Student: The target is a four-helix bundle copper-binding protein from Halobacillus, possibly just one domain of it: MANKSKDILLKKSNLLKECGDAYRYAVEVISKDSPTAEVICRSSAEICQNCAEECVDLESASSSKDPTYDMCLEYASLCEELLNYVHVTDKVKIEKTM

The starting nanobody, numbered sequentially along its chain, is: QVKLQQSGGGLVQPGGSLRLSCAASESVSSLSAMGWYRQAPGNQRELVATILADGLLVYADSVKGRFTISRDNAKNTVYLQMNNLEPGDTAVYYCNLRVPKGRGDYEDYWGQGTQVTVSS

Structure prediction before any mutation:
Amino acid sequence: MANKSKDILLKKSNLLKECGDAYRYAVEVISKDSPTAEVICRSSAEICQNCAEECVDLESASSSKDPTYDMCLEYASLCEELLNYVHVTDKVKIEKTM
Amino acid sequence: QVKLQQSGGGLVQPGGSLRLSCAASESVSSLSAMGWYRQAPGNQRELVATILADGLLVYADSVKGRFTISRDNAKNTVYLQMNNLEPGDTAVYYCNLRVPKGRGDYEDYWGQGTQVTVSS
């Protein structure tokens, strides 16, 4: 297949899915009050940041808005927010919706 | 610019219930958090409850089991059901919308505040 645009869109979709999975894993770990929660939340933020960087590499274009890149970075921010809650778990409770 | 309009609040006896609502003036990102903070006189504003992306709930320990946060995405509205209210819950309650901007940054929007008073 010579259609690079379709291939790039698929790769970006997979990168975004990886960010979501990393976030959900971090949530699972923090909701269990695990002693490894800090390391895992920090690692998940790094995964999301790396996924955002991969989106840039796939574009090769200069300064276009990229919704996938933006969402990967937003997931990284979400993982960092969880990391902040790890540092105050004696004052908050985290749970999933129904 | 997003605006948050709060409703609800008031005076209630200990053991009573109140429901707070907060509507955003426009659609917000599915990754945004919406929630409630409160501030009593002489204290810093503190988290009460918030809904994070993918429907994750965070409650302050002091309200867990008594308060329930919920969100209606179609109406861009967040609700706080407050049951078994205690005098220590007396505060001005603020709706918050937190929009992730990437690289650890956020943009916070605040509602106008509503007084909740729990008194005999």

Tutor: Every structure and every effect on binding discussed here is computed rather than measured.

Student: What happens in the first round, with L31K and G55D in the binder?

Tutor: L31, in CDR1, rests against the target's M71, E74, Y75 and L78, while G55, in CDR2, forms a backbone hydrogen bond with the target's T97. The pair ranks far worse, and no reliable complex emerges. A charge may suit that largely hydrophobic patch poorly, or aspartate may strain the glycine turn.

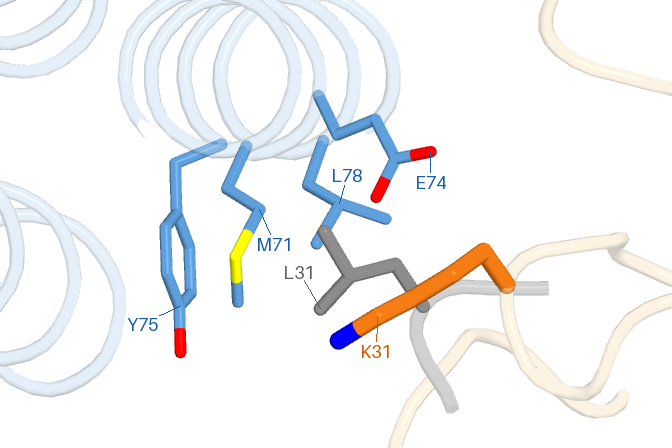
Binder mutation L31K by the target's M71, E74, Y75 and L78, with the old side chain gray, the new one orange and target residues blue. These views use one predicted model apiece and draw its polar contacts as dashes; a bond that most other predictions lack is treated as absent in the text.

Student: How about L31V with G104S?

Tutor: L31 covers that same patch, and the backbone of G104, in CDR3, hydrogen-bonds to the target's S77. Predicted binding is weaker. V31 reaches only the target's L78, while S104 bonds to its E80. The shorter valine may cost more than the serine adds.

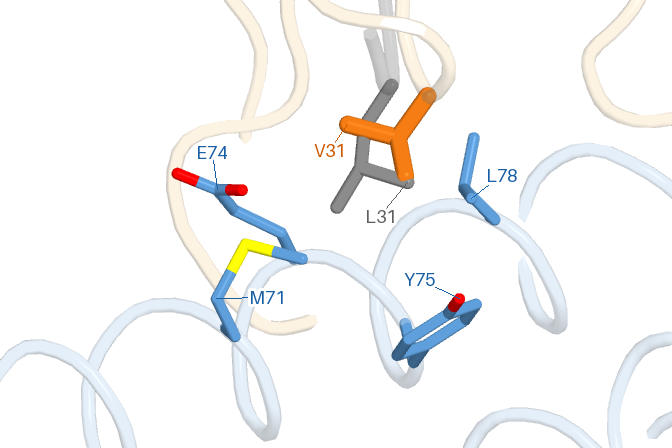
Binder mutation L31V by the target's M71, E74, Y75 and L78.

Student: And A53S together with R98F?

Tutor: A53, in CDR2, leans on the target's Y23 and bonds to it through the backbone. R98, in CDR3, forms a salt bridge with the target's E81. This variant is far inferior by the score, with no trustworthy pose. Phenylalanine cannot pair with a carboxylate, but the serine could also be responsible.

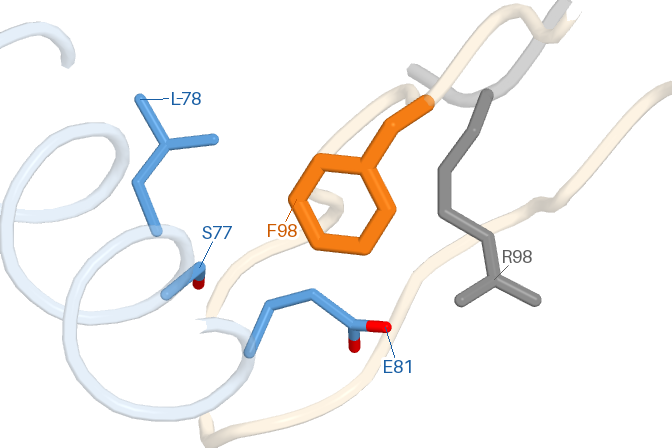
Binder mutation R98F by the target's S77, L78 and E81.

Student: What if G104S is paired with T50F?

Tutor: T50, in CDR2, only grazes the target's Y85, and G104 has its backbone bond to the target's S77. The predicted effect is strongly negative, and the binder cannot be placed with confidence. Perhaps there is no room for a ring at position 50, though that mutation is not isolated.

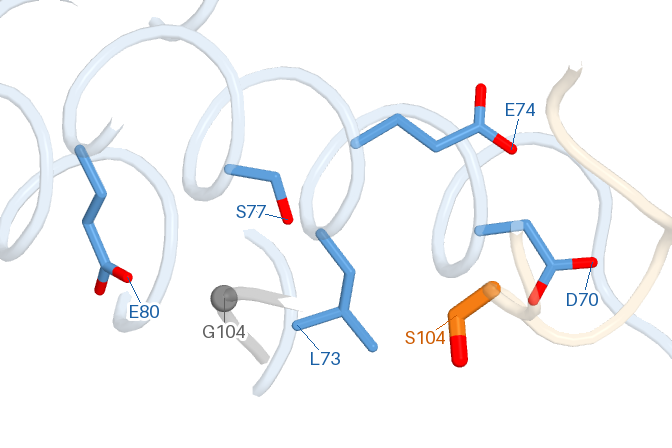
Binder mutation G104S, overlaid on the earlier pose, by the target's D70, L73, E74, S77 and E80.

Student: What does A53S do alone?

Tutor: It adds a hydroxyl to the methyl group lying against the target's Y23. The design ranks far worse and again lacks a reliable pose. The site may favor alanine's small nonpolar side chain. This also means R98F need not explain the earlier drop.

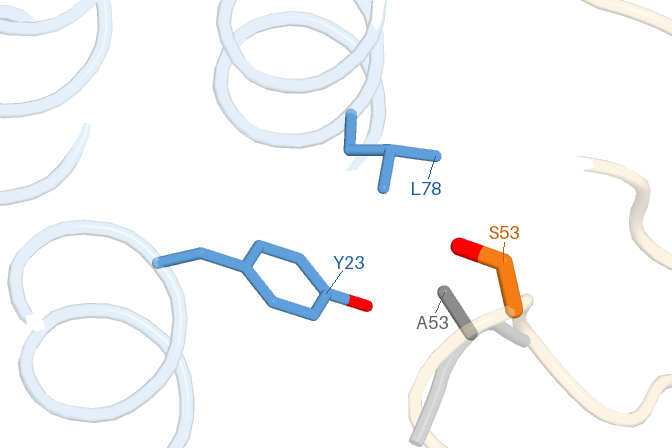
Binder mutation A53S, overlaid on the earlier pose, by the target's Y23 and L78.

Student: Suppose A53S and G104S come together.

Tutor: These alter the binder's contacts with the target's Y23 and S77, respectively. The result is expected to be a weaker binder than the start. S53 leaves Y23 and just brushes the target's L78, and S104 hardly reaches its E80. The contacts don't explain why the drop is smaller than with A53S alone.

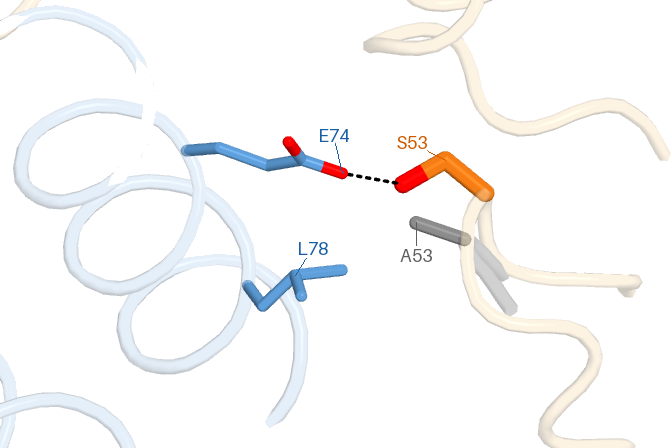
Binder mutation A53S by the target's E74 and L78, with the old binder overlaid on the new pose.

Student: What about P100R?

Tutor: P100, in CDR3, sits against the target's E74. The mutant ranks far better and becomes the current lead. R100 forms a salt bridge with the target's E80, hydrogen-bonds to Q49, and lies along L73 and S77. The binder's R103 also gains contacts with the target's E46 and Q49, although G104 and Y106 lose hydrogen bonds to the target's S77. A long, positive side chain probably suits this acidic helical surface, and removing proline may let the loop resettle.

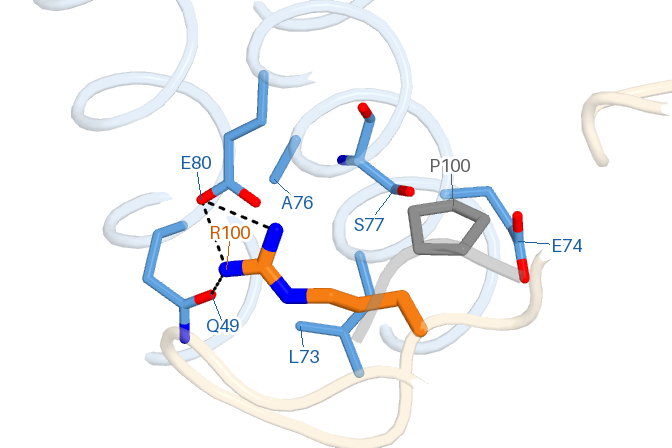
Binder mutation P100R by the target's Q49, L73, E74, A76, S77 and E80, with the old binder overlaid on the new pose.

Student: With R100 carried forward, what do L31I and A53G do?

Tutor: In the current lead, L31 touches the target's M71, E74 and Y75, and A53 still holds its Y23. Predicted binding is much weaker. I31 has no stable contact, and G53 only skims the target's E74 and L78. The binder's D54 loses its salt bridge to the target's R24, and G55 its bond to the target's T97. Changing side-chain shapes here seems to unsettle both loops.

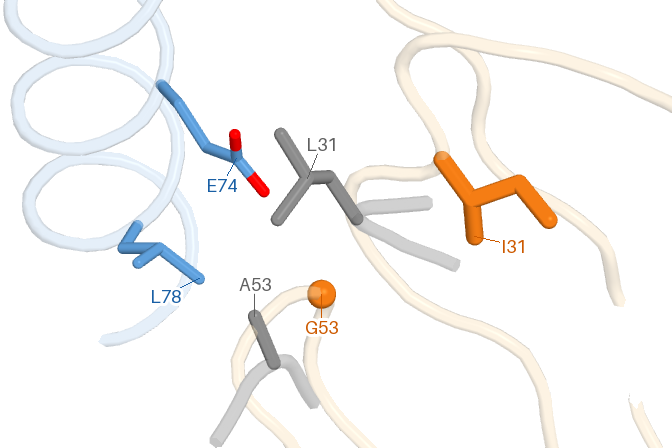
Binder mutations L31I and A53G by the target's E74 and L78, with the old binder overlaid on the new pose.

Student: How do Y59Q and R98L fare?

Tutor: Y59, in CDR2, pairs its backbone with K93 on the target's strand, and R98 bridges to the target's E81. The combination is far inferior by the score and yields no dependable complex. Glutamine could in principle keep a backbone bond, whereas leucine cannot keep a salt bridge. That makes R98L a suspect, without clearing Y59Q.

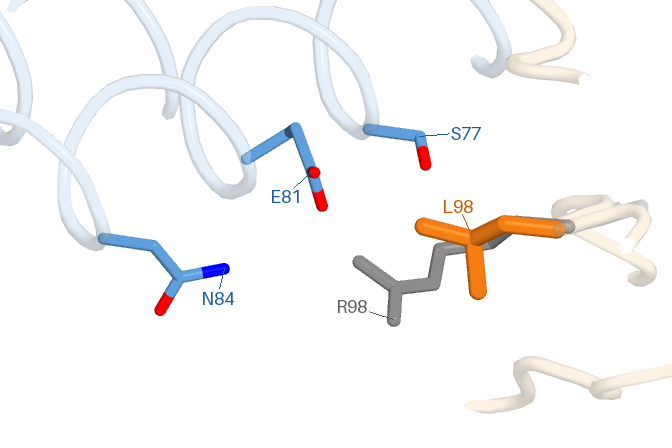
Binder mutation R98L, overlaid on the earlier pose, by the target's S77, E81 and N84.

Student: And A53G by itself?

Tutor: That removes the methyl group resting on the target's Y23. It ranks worse than the current lead. G53 makes only glancing contact with the target's Y23 and L78. The binder's L52 picks up a backbone bond to Y23, but its D54 loses both Y23 and the bridge to the target's R24. Since serine also does poorly, alanine seems to fit this arrangement of the loop best.

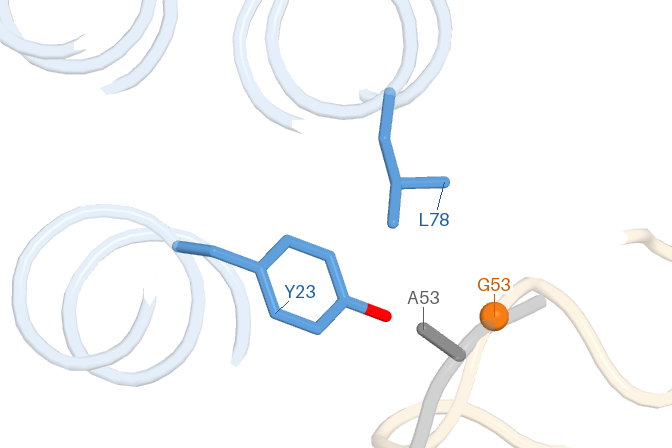
Binder mutation A53G by the target's Y23 and L78.

Student: What comes of L57I with R103A?

Tutor: L57, in CDR2, pairs its backbone with the target's E95 and lies against E95 and T97. R103, in CDR3, bridges to the target's E46 and E53, touches Q49 and bonds to N50. The predicted effect is strongly negative, with no credible pose. Alanine can replace none of arginine's charge pairing, a plausible cause, though isoleucine's branching may matter too.

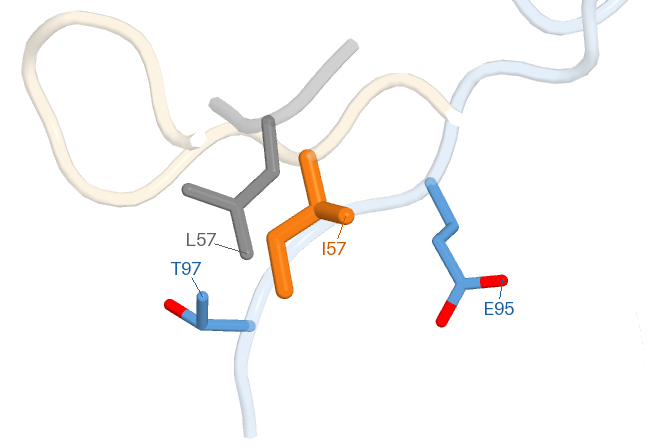
Binder mutation L57I by the target's E95 and T97.

Student: What about L31I combined with A53S?

Tutor: L31 starts on the target's M71, E74 and Y75, and A53 on its Y23. Predicted binding is weaker. I31 again finds no lasting contact, while S53 bonds to the target's E74. As with L31I and A53G, the binder's links to the target's R24 and T97 disappear, so the new bond apparently fails to make up for the rearrangement.

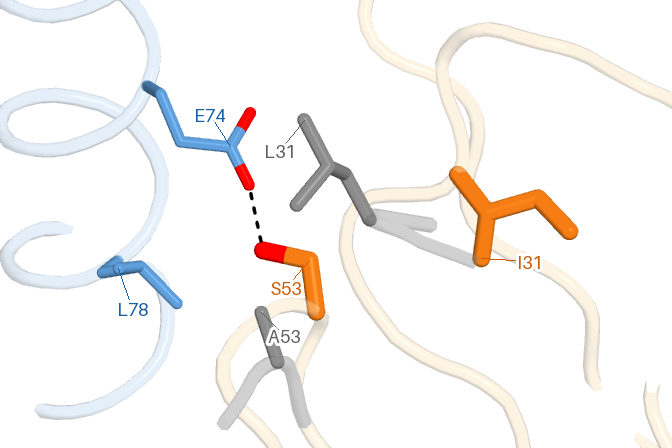
Binder mutations L31I and A53S by the target's E74 and L78, with the old binder overlaid on the new pose.

Student: How does G102V turn out?

Tutor: G102, in CDR3, lies just within reach of the target's Q49 and L73. The mutant ranks far worse. V102 does settle against L73, but the binder's R100 loses the target's S77, and R103 loses the target's E46 and Q49. Glycine's flexibility probably helps the loop position those arginines.

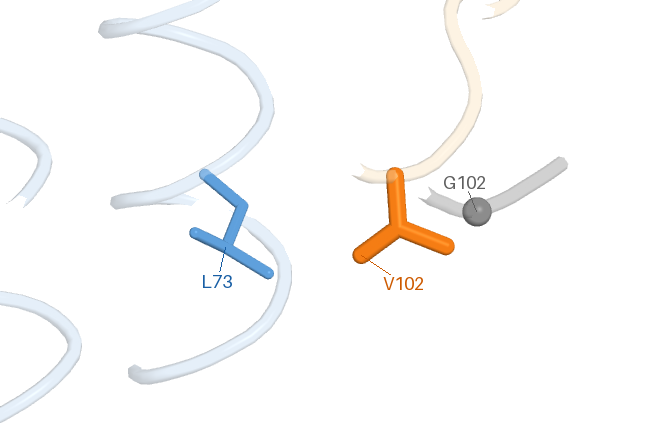
Binder mutation G102V by the target's L73, with the old binder overlaid on the new pose.

Student: And L57Y with R100K?

Tutor: L57 lies along the target's E95 and T97, and R100 engages its Q49, L73, S77 and E80. The design ranks about the same, so the current lead stays. Y57 keeps the backbone bond to E95 and the contact with T97. K100 loses the Q49 bond but keeps the E80 bridge and lies along the target's L73, A76 and S77. This suggests that length and positive charge matter at 100, and backbone pairing at 57.

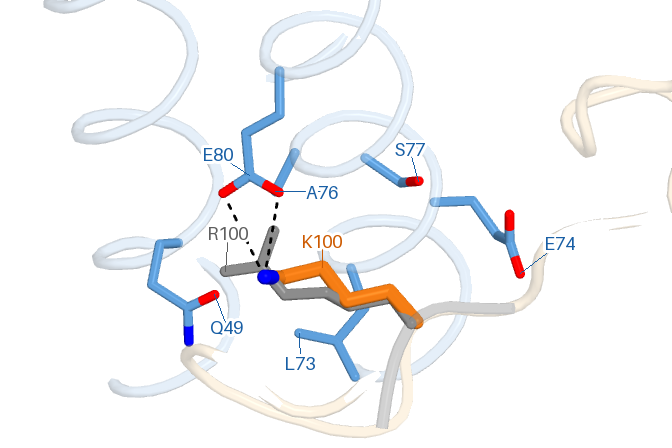
Binder mutation R100K by the target's Q49, L73, E74, A76, S77 and E80.

Student: What does S29G do?

Tutor: S29, in CDR1, has only a faint contact with the target's E74. The variant is expected to be a much weaker binder, and its placement is uncertain. So light a contact doesn't explain that, though glycine might loosen the loop.

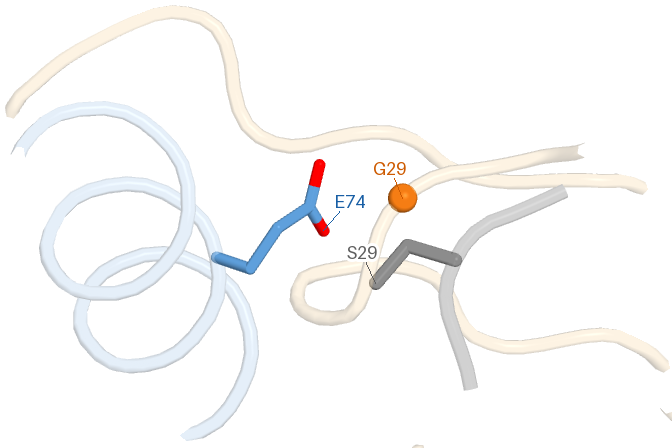
Binder mutation S29G, overlaid on the earlier pose, by the target's E74.

Student: What if S29G comes with R103Q?

Tutor: Besides S29 near the target's E74, this changes the arginine that bridges to its E46 and E53. The pair is far inferior by the score. The binder shifts: G29 has no stable contact, Q103 moves to the target's S64, D70 and E74, and A53 lets go of the target's Y23. Losing the charge may release CDR3, but S29G alone already causes a large drop.

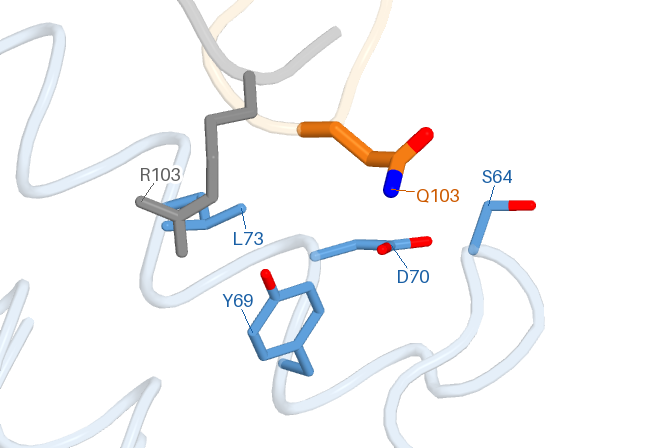
Binder mutation R103Q by the target's S64, Y69, D70 and L73, with the old binder overlaid on the new pose.

Student: How about R98Q and R100I?

Tutor: R98 pairs with the target's E81, and R100 with the neighboring E80. The predicted effect is strongly negative, and no convincing pose is found. Neither replacement is charged, so lost pairing with these glutamates is a likely reason, though their separate shares are unknown.

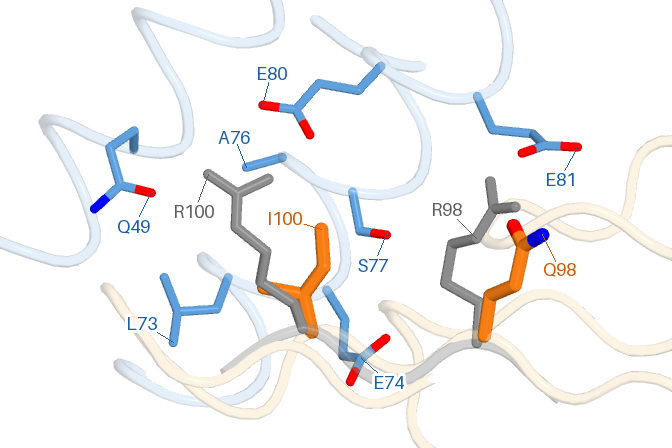
Binder mutations R100I and R98Q, overlaid on the earlier pose, by the target's Q49, L73, E74, A76, S77, E80 and E81.

Student: And L31F?

Tutor: It puts a ring where leucine meets the target's M71, E74 and Y75. The design ranks worse. F31 keeps no consistent contact, and although the binder's S32 and A33 reach the target's E81, A53 and D54 lose their hold on the target's Y23 and R24, respectively. The ring probably doesn't fit where leucine does.

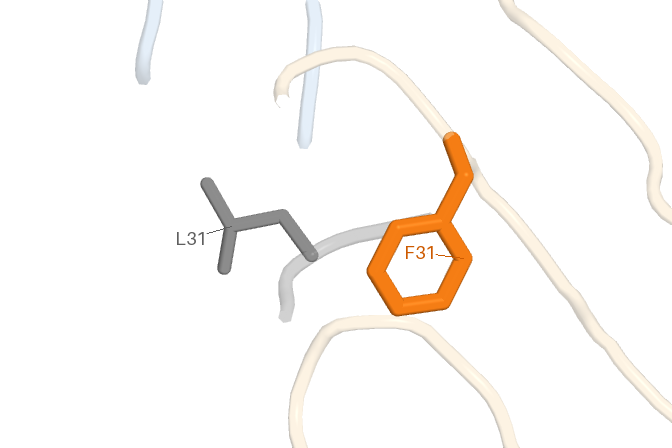
Binder mutation L31F, with the old binder overlaid on the new pose and no target residue close enough to draw.

Student: What happens with S32V and G104S?

Tutor: S32, in CDR1, hydrogen-bonds to the target's E74, while G104 has no stable contact in the current lead. Predicted binding is stronger, and both mutations are kept. V32 nestles against the target's S77 and E81, and S104 bonds to its Q49 and E80. The binder's A33 gains the target's E81, T50 its Y85, and D54 a bond to its Y23. These gains seem to outweigh L31 leaving the target's E74 and Y75 and A53 losing its Y23 bond. Neither mutation can take sole credit, and G104S also appears in variants that rank lower.

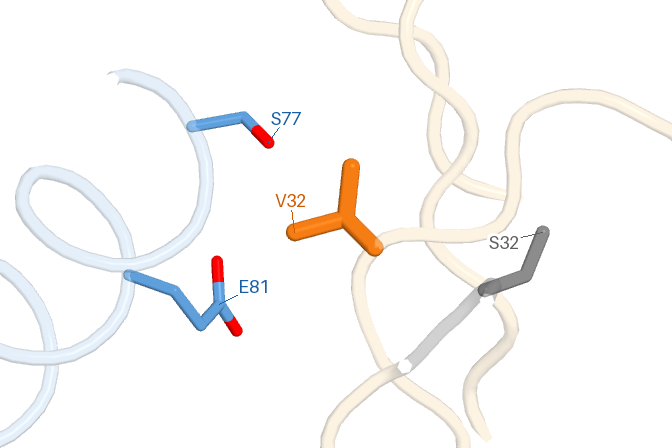
Binder mutation S32V by the target's S77 and E81, with the old binder overlaid on the new pose.

Student: Which design is best overall?

Tutor: The one carrying S32V, P100R and G104S. It ranks far better than the start, and its interface is predicted with confidence: QVKLQQSGGGLVQPGGSLRLSCAASESVSSLVAMGWYRQAPGNQRELVATILADGLLVYADSVKGRFTISRDNAKNTVYLQMNNLEPGDTAVYYCNLRVRKGRSDYEDYWGQGTQVTVSS

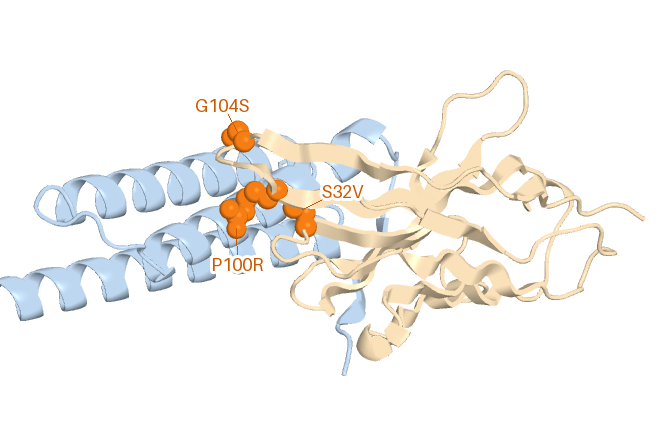
The final complex, with the target pale blue, the binder pale orange and the side chains that differ from the start as orange spheres.

Student: So what does this target want from a binder?

Tutor: Toward its acidic helices, the predictions favor long, positive side chains and hydrogen-bonding groups. The binder's R98 pairs with the target's E81 and R103 with E53, while S104 and Y106 bond to E80. Position 100 favors arginine, with lysine apparently tolerated, although in the final model R100 keeps only its contact with the target's L73. Small V32 and A33 fit against the target's E81.

Elsewhere they favor hydrophobic packing and backbone pairing. The binder's L47, T50, L52, L56 and V58 cover the target's V27, L78, L82, Y85, V92 and I94, and D54 bonds to its Y23. The backbones of the binder's L57, Y59 and D61 pair with the target's E95, K93 and K91, supported by salt bridges from D61 to K93 and K64 to E95.

The predictions argue against glycine at binder position 29, valine at 102, and serine or glycine at 53. No replacement tried for L31 helps, although L31 and A53 are not among the final model's main contacts. Removing the positive charges from CDR3 also looks unfavorable, though that evidence comes from paired mutations.